Scientist: The target is a DUF4279 domain-containing protein from Pseudomonas gingeri: MNSYTFSVSLRFSGPDFDPRTVADYLELEPKWVHEKGLPRVSPSGKILGGTYEESYCSFPLCKKRDGNLYEFLLTELNKIKHHSEKIIKHTSLGNSVEFFIGWYGSGNIGETFKSDLMSRLGELNIDLSLDIYQI

The starting nanobody, numbered sequentially, is: EVQLVESGGGLVQPGGSLRLSCTTSTSIIRFSKMGWYRQAPGKQRELVASINRRGRITYADSMKGRFTISRDNARNTVFLEMNNLTTEDTAVYYCNAIRYGIDDPELDYWGQGTQVTVSS

Backbone model:
Amino acid sequence: MNSYTFSVSLRFSGPDFDPRTVADYLELEPKWVHEKGLPRVSPSGKILGGTYEESYCSFPLCKKRDGNLYEFLLTELNKIKHHSEKIIKHTSLGNSVEFFIGWYGSGNIGETFKSDLMSRLGELNIDLSLDIYQI
Amino acid sequence: EVQLVESGGGLVQPGGSLRLSCTTSTSIIRFSKMGWYRQAPGKQRELVASINRRGRITYADSMKGRFTISRDNARNTVFLEMNNLTTEDTAVYYCNAIRYGIDDPELDYWGQGTQVTVSS
């Protein structure tokens, strides 16, 4: 059996949006928030100099979950589909949206991301970012 | 363990140029942001330039027009081209990478630094 686990967050970034507005309409609590124009601080709390040129927010959706990654992503995408206009506006302003995925497994693992998922992601300009970990 | 290794520092005369390199032990597309900082003796570390995942670049105001940050994803390397150097550019230059991880605490990674000395 080829098994894996995965963690997924939905991430918004860019020069022209308000993270609070995104958190409000998604009705989700963000894990990380940066606001354009505020002083830059590293994740460990170090002052980095200058100000953020972009805003950023991250919304965890699952942590080290078993199951089918394709089905999980399709389910999560369906939960946010009624926000399509807001997501498209976000990317039309030069911002970005992504599913950020930690994919954990060993040996021969894989998944088919069927065309229905890929088409919907493309229509919304949502990227998939895969960080693959051998365990 | 992520490792960042700087190279390309050295002694240069005023008006000269240097190219710094920062090579990482992992793919640089995994970082949310990479950048160069410098620290002169007795001073706080300050931003020189940074580049985010999508290619947006930030320069400290005093570096604009003289310094250029770039990256080569295939070589896992970030560069800093420094032109028209002055003695005020003398410092240890540090590579920095920031990762907003999925399951781990977000961490910043720093290289050990490379000395740049500008003197006649």

Where do they meet?

Colleague: The binder's CDR2 and CDR3 loops lie against target strands bearing Ser7, Arg11, His34, Tyr56, Phe100, Asp127 and Asp131, and loops bearing Pro43, Glu53 and Glu54. All structures and outcomes here are computed, not measured, and may be mistaken.

Scientist: Take the best design so far as the baseline. After Arg30Ile/Arg54Ile, how well does it bind?

Colleague: Probably about as well as before, so the baseline stays. Binder position 30 has little contact to lose. In CDR2, isoleucine gives up Arg54's salt bridge to target Asp127 and hydrogen bond to Ser96, while binder Lys33 gains contact with target Glu53, perhaps compensating.

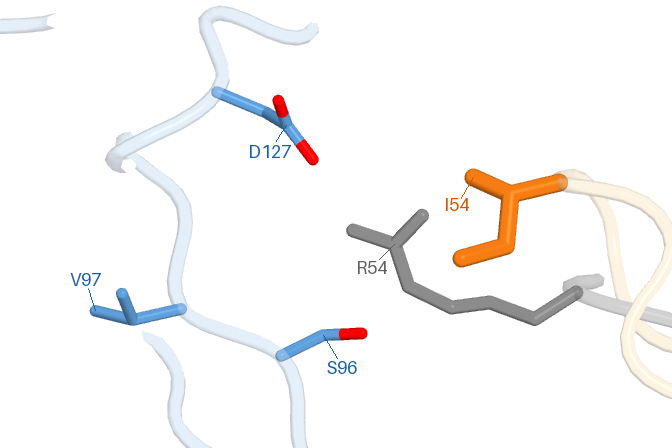
Arg54Ile near target Ser96 and Asp127, with the old side chain gray, the new one orange and target residues blue. These views use one predicted model apiece and draw its polar contacts as dashes; some don't hold up in repeat predictions, and the text doesn't count them.

Scientist: Quick check on Ser50Asn/Gly101Phe: gain, loss, or wash?

Colleague: A predicted loss. Binder Asn50 adds a hydrogen bond to target Glu53, and Phe101 in CDR3 keeps glycine's backbone bond to target Arg11. Those contacts don't explain the drop.

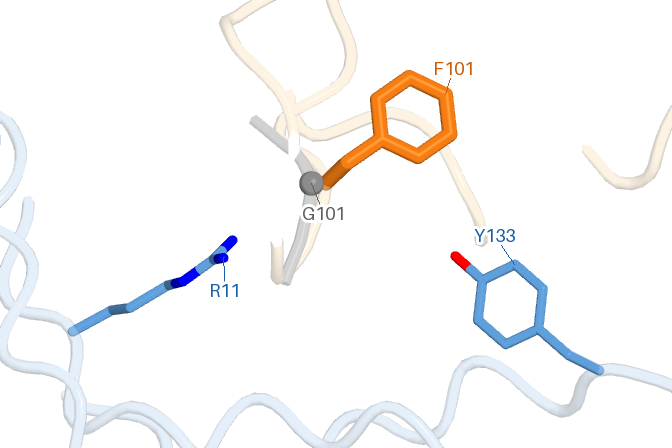
Gly101Phe with target Arg11 and Tyr133.

Scientist: Does Gly101Asp/Leu107Thr make the association less stable?

Colleague: No, predicted stability is about the same, and neither swap is kept. The backbone bond to target Arg11 survives, and binder position 107 makes no lasting contact either way. The binder repositions, gaining a hydrogen bond to target Trp32 but losing its salt bridge to Glu54.

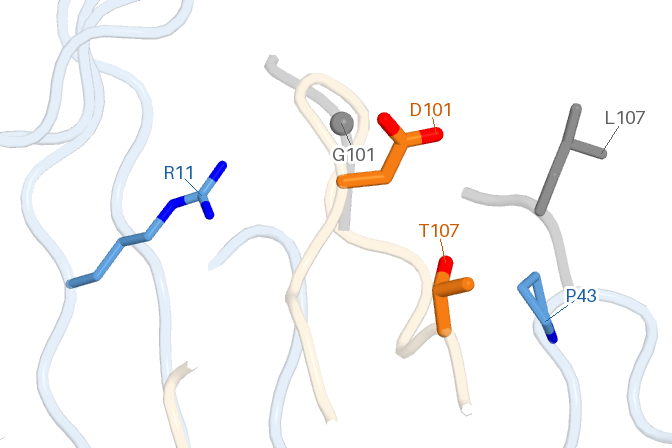
Gly101Asp/Leu107Thr with target Arg11 and Pro43.

Scientist: Up, down, or flat: binding after Thr58Asn/Glu106Asp?

Colleague: Up, in the prediction, making this the baseline. Binder Asn58 rests against target Glu53, as threonine does. The shorter Asp106 in CDR3 stays against target Pro43 and adds a salt bridge to Lys31, while binder Arg53 pairs with target Asp131. Better charge pairing may help, though neither swap can claim the credit alone.

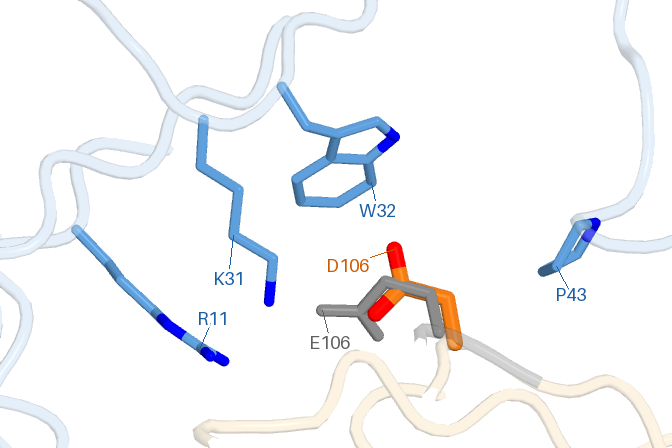
Glu106Asp with target Lys31, Trp32 and Pro43.

Scientist: Is the Arg53Ile mutant a stronger or weaker binder than the baseline?

Colleague: Weaker, by prediction. Isoleucine cannot replace this CDR2 arginine's salt bridge to target Asp131 and finds no other partner. The acidic patch seems to favor a long, positive side chain.

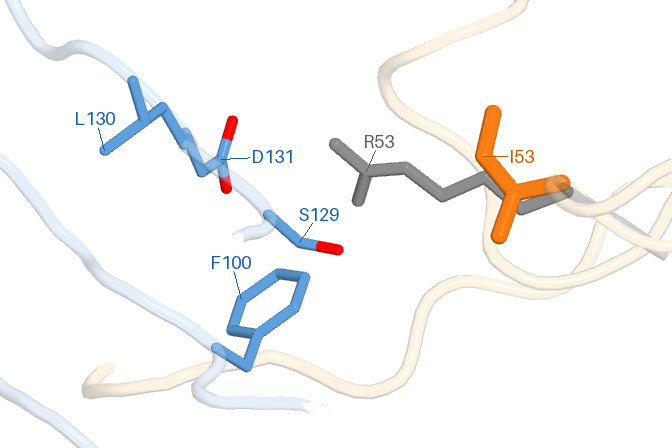
Arg53Ile with target Ser129 and Asp131.

Scientist: How well does it bind after Asp103Tyr?

Colleague: Probably less well. Asp103 in CDR3 hydrogen-bonds to target Ser7 and Tyr104. The bulkier tyrosine instead lies along target Pro60, Cys62 and Lys63, and neighboring binder Ile102 loses touch with target Val8 and Ser9. The new contacts apparently don't repay that disruption.

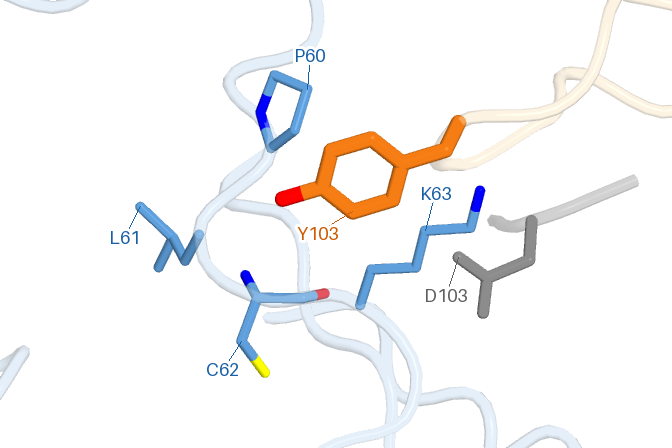
Asp103Tyr with target Pro60, Cys62 and Lys63, the old binder overlaid on the new pose.

Scientist: Ile98Asn/Asp103Ser: gain, loss, or wash?

Colleague: A large predicted loss. Binder Ile98 sits against target Pro43, a natural nonpolar match, whereas asparagine only grazes Arg40. Serine at binder position 103 loses the hydrogen bonds to target Ser7 and Tyr104. Either CDR3 swap could be responsible.

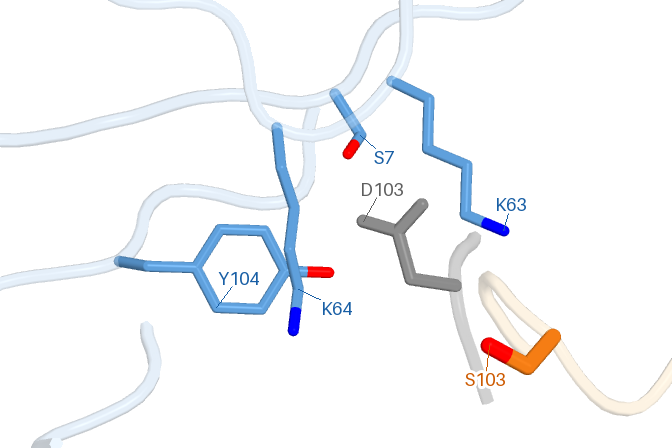
Asp103Ser with target Ser7, Lys64 and Tyr104.

Scientist: Does Arg99Val/Asp108Asn destabilize the association?

Colleague: Yes, the modelled association is less stable. Valine removes binder Arg99's salt bridge to target Asp131 and hydrogen bond to Tyr133. Binder Asn108 trades aspartate's hydrogen bonds with target Ser42 and Ser44 for contact with Leu48. The binder also moves, so the blame is hard to divide.

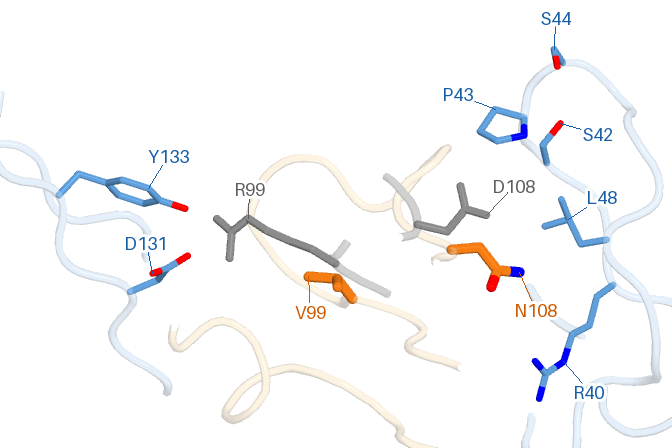
Arg99Val/Asp108Asn with target Ser42, Ser44, Leu48, Asp131 and Tyr133.

Scientist: Is binding up, down, or flat after Arg30Ile/Asn52Thr?

Colleague: Predicted to be up, and both swaps join the baseline. Binder position 30, in CDR1, stays clear of the target, and Thr52 in CDR2 loses asparagine's faint contact with target Glu54. The contacts don't account for the gain.

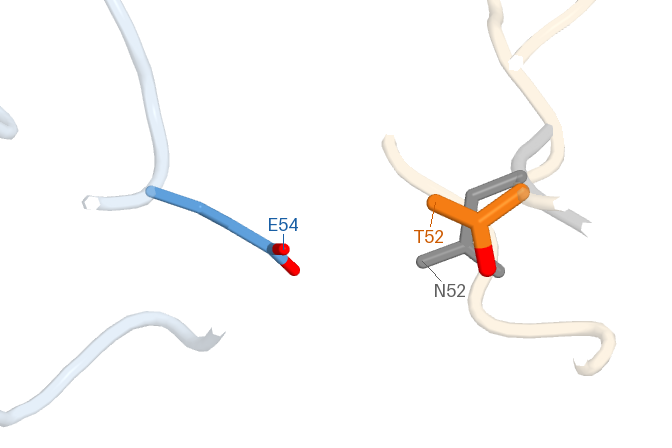
Asn52Thr with target Glu54.

Scientist: Is Gly101Asp alone stronger or weaker than this baseline?

Colleague: Much weaker, the prediction says. Aspartate keeps the backbone bond to target Arg11 and adds a hydrogen bond to Tyr133, but binder Ile102 loses contact with that tyrosine, and binder Asn58 with target Glu54. Glycine's flexibility may suit this loop, although the earlier wash with Leu107Thr suggests that context matters.

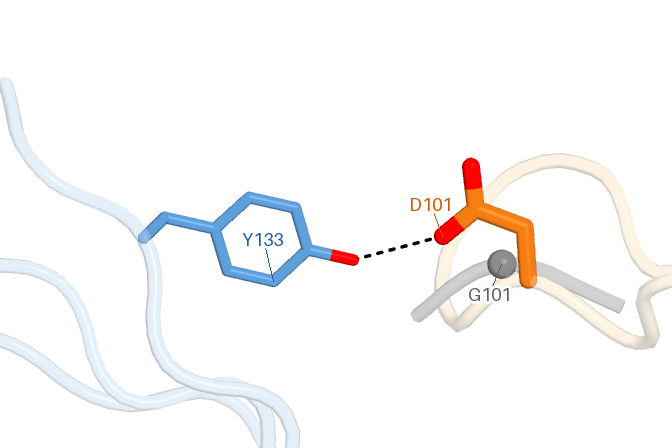
Gly101Asp with target Tyr133.

Scientist: After Arg54Trp/Arg99His, how well does it bind?

Colleague: Probably less well. Binder Trp54 lies over target Ser96 and Glu98, and hydrogen-bonds to Asp127 in place of the salt bridge. Binder His99, shorter and mostly neutral, manages only a hydrogen bond to target Asp131, which also loses its salt bridge with binder Arg53. Leaving that acid unpaired may be the cost.

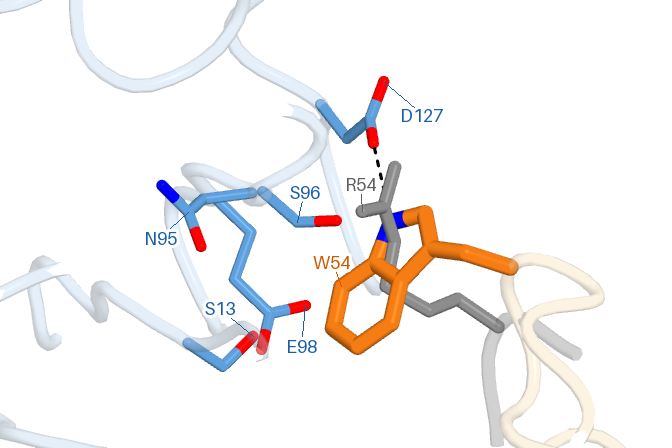
Arg54Trp with target Ser96, Glu98 and Asp127.

Scientist: Gain, loss, or wash for Tyr100Arg/Gly101Asp?

Colleague: A computed loss. Like tyrosine, binder Arg100 hydrogen-bonds to target His34 and leans on Tyr56, but it lacks the backbone bond to Arg11. Binder Ile102 and Asn58 lose the same contacts as with Gly101Asp alone, which makes the aspartate a suspect.

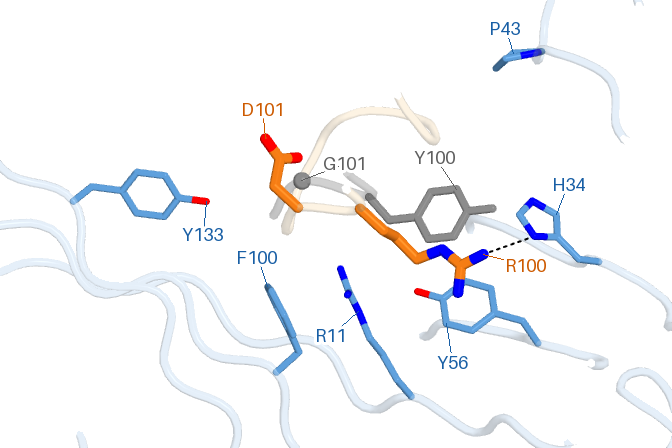
Tyr100Arg/Gly101Asp with target Arg11, His34, Tyr56 and Tyr133.

Scientist: Does Tyr100Gly/Asp108Gly make the complex less stable?

Colleague: Yes, far less stable in the prediction, with no reliable placement of the binder. The swaps strip away side chains that meet target His34 and Tyr56, and Ser42 and Ser44. Extra glycines may also leave CDR3 too floppy.

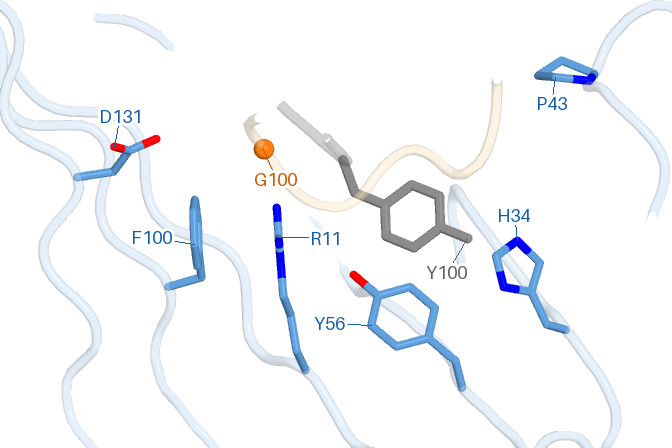
Tyr100Gly with target Arg11, His34 and Tyr56.

Scientist: Up, down, or flat after Gly101Tyr/Ile102Tyr?

Colleague: Predicted binding is sharply down, and the docking is too uncertain to describe. In the baseline, binder Ile102 nestles among target Ser7, Val8, Ser9, Phe100 and Tyr133. Adjacent aromatic rings may be too bulky there.

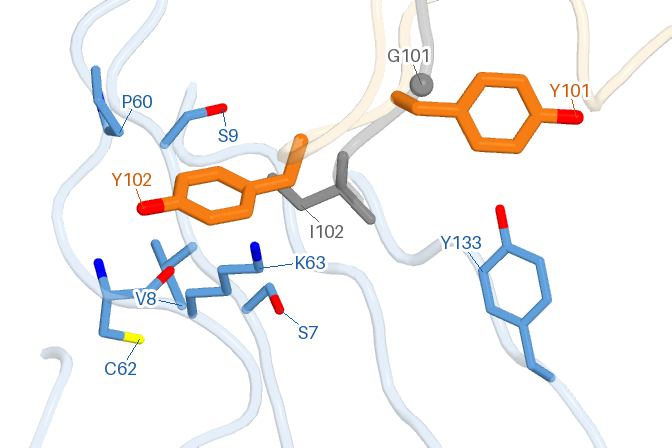
Gly101Tyr/Ile102Tyr with target Ser7, Val8, Ser9 and Tyr133.

Scientist: Is Ile29Phe/Arg54Trp a stronger or weaker binder?

Colleague: Stronger, as modelled, so it becomes the baseline. Binder position 29, in CDR1, stays off the target, while Trp54 again covers target Ser96 and Glu98 and donates a hydrogen bond to Asp127. The binder resettles, its Phe31 meeting target Phe100 and its Arg53 switching from target Asp131 to Glu98. Unlike the earlier tryptophan mutant, this one retains binder Arg99, which may matter, though Ile29Phe could also contribute.

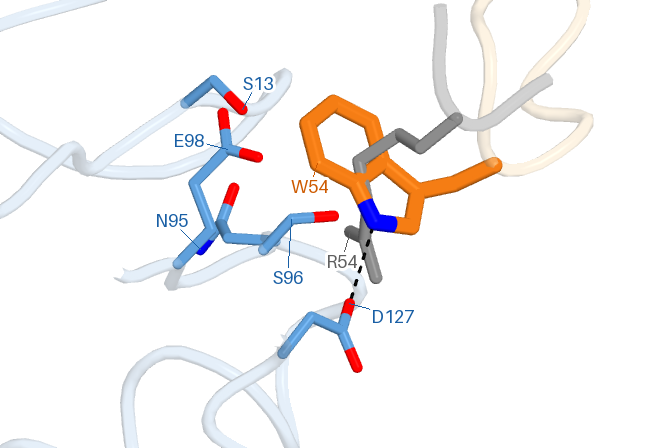
Arg54Trp with target Ser96, Glu98 and Asp127.

Scientist: How well does it bind after Trp54Met/Arg56Lys?

Colleague: Probably far less well. Methionine lacks tryptophan's flat ring and hydrogen-bond donor, and merely brushes target Asp127. Binder Arg56 touches target Pro15, pairs with Glu54 and hydrogen-bonds to Gly94 and Ser96, whereas lysine only skims Gly94. Positive charge alone apparently can't preserve that network.

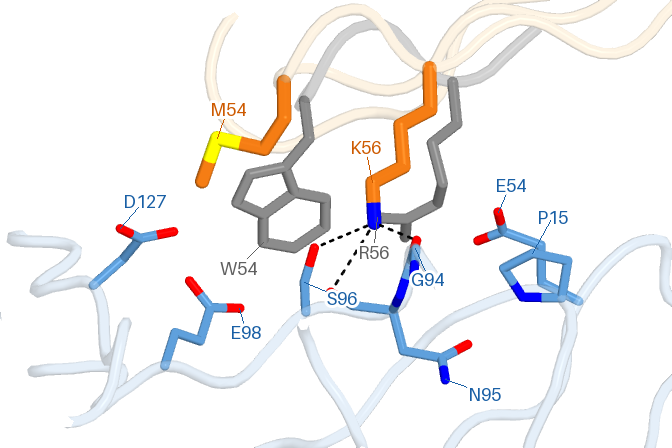
Trp54Met/Arg56Lys with target Pro15, Glu54, Gly94, Ser96 and Asp127.

Scientist: Tyr100Arg by itself: gain, loss, or wash?

Colleague: A predicted gain, and it is carried forward. Arginine keeps the contact with target Tyr56 and hydrogen-bonds to His34, which tyrosine only touches in this baseline. Binder Ile102 takes over the backbone bond to target Arg11. A long hydrogen-bond donor seems to suit these aromatic neighbors, at least with binder Gly101 in place.

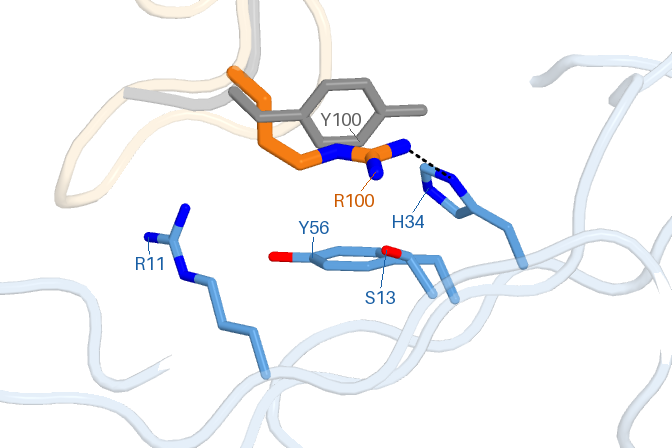
Tyr100Arg with target Arg11, His34 and Tyr56.

Scientist: Does Arg53Gly make the association less stable?

Colleague: Yes, much less stable by prediction. Glycine forfeits the salt bridge to target Glu98 and hydrogen bond to Ser129, and binder Ile102 slips off target Ser7. As with isoleucine here, losing arginine's charge and reach is the likely cause.

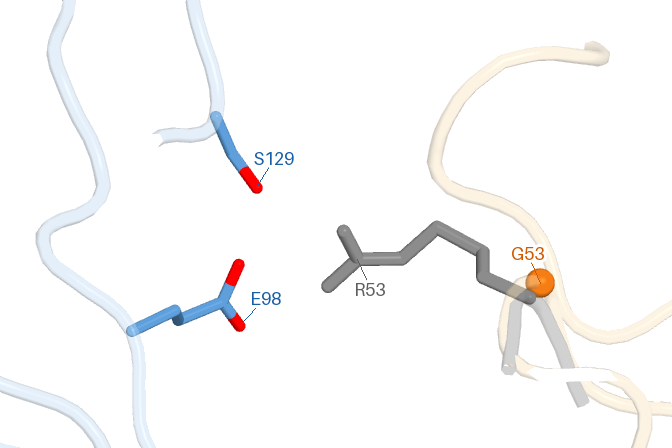
Arg53Gly with target Glu98 and Ser129.

Scientist: Which design comes out best overall?

Colleague: The one carrying Ile29Phe/Arg30Ile/Asn52Thr/Arg54Trp/Thr58Asn/Tyr100Arg/Glu106Asp. It is predicted to bind far better than the start, with a confidently modelled interface: EVQLVESGGGLVQPGGSLRLSCTTSTSIFIFSKMGWYRQAPGKQRELVASITRWGRINYADSMKGRFTISRDNARNTVFLEMNNLTTEDTAVYYCNAIRRGIDDPDLDYWGQGTQVTVSS

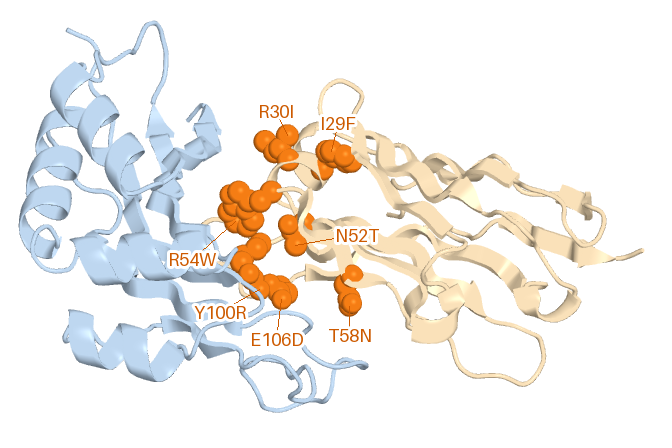
The final complex, with the target pale blue, the binder pale orange and side chains that differ from the start as orange spheres.

Scientist: So what does this target want from a binder?

Colleague: The predictions favor arginines facing its acids: binder Arg53 for target Glu98, Arg56 for Glu54, and Arg99 for Asp131. Position 53 has the clearest support, since it changes in isolation. They also favor a broad, hydrogen-bonding tryptophan at binder position 54, over target Ser96, Glu98 and Asp127, though only in combination with other swaps.

In CDR3, they favor arginine at 100 against target His34 and Tyr56, glycine at 101 with its backbone bonded to target Arg11, and a compact nonpolar isoleucine at 102 by target Ser7 and Phe100. The binder's Asp103 and Asp108 look worth keeping, the latter ending up paired with target Arg40.

They argue against stripping the charge from binder Arg53 or Arg99, crowding positions 101 to 103 with aromatic rings, and assuming that an extra hydrogen bond outweighs the contacts it disturbs.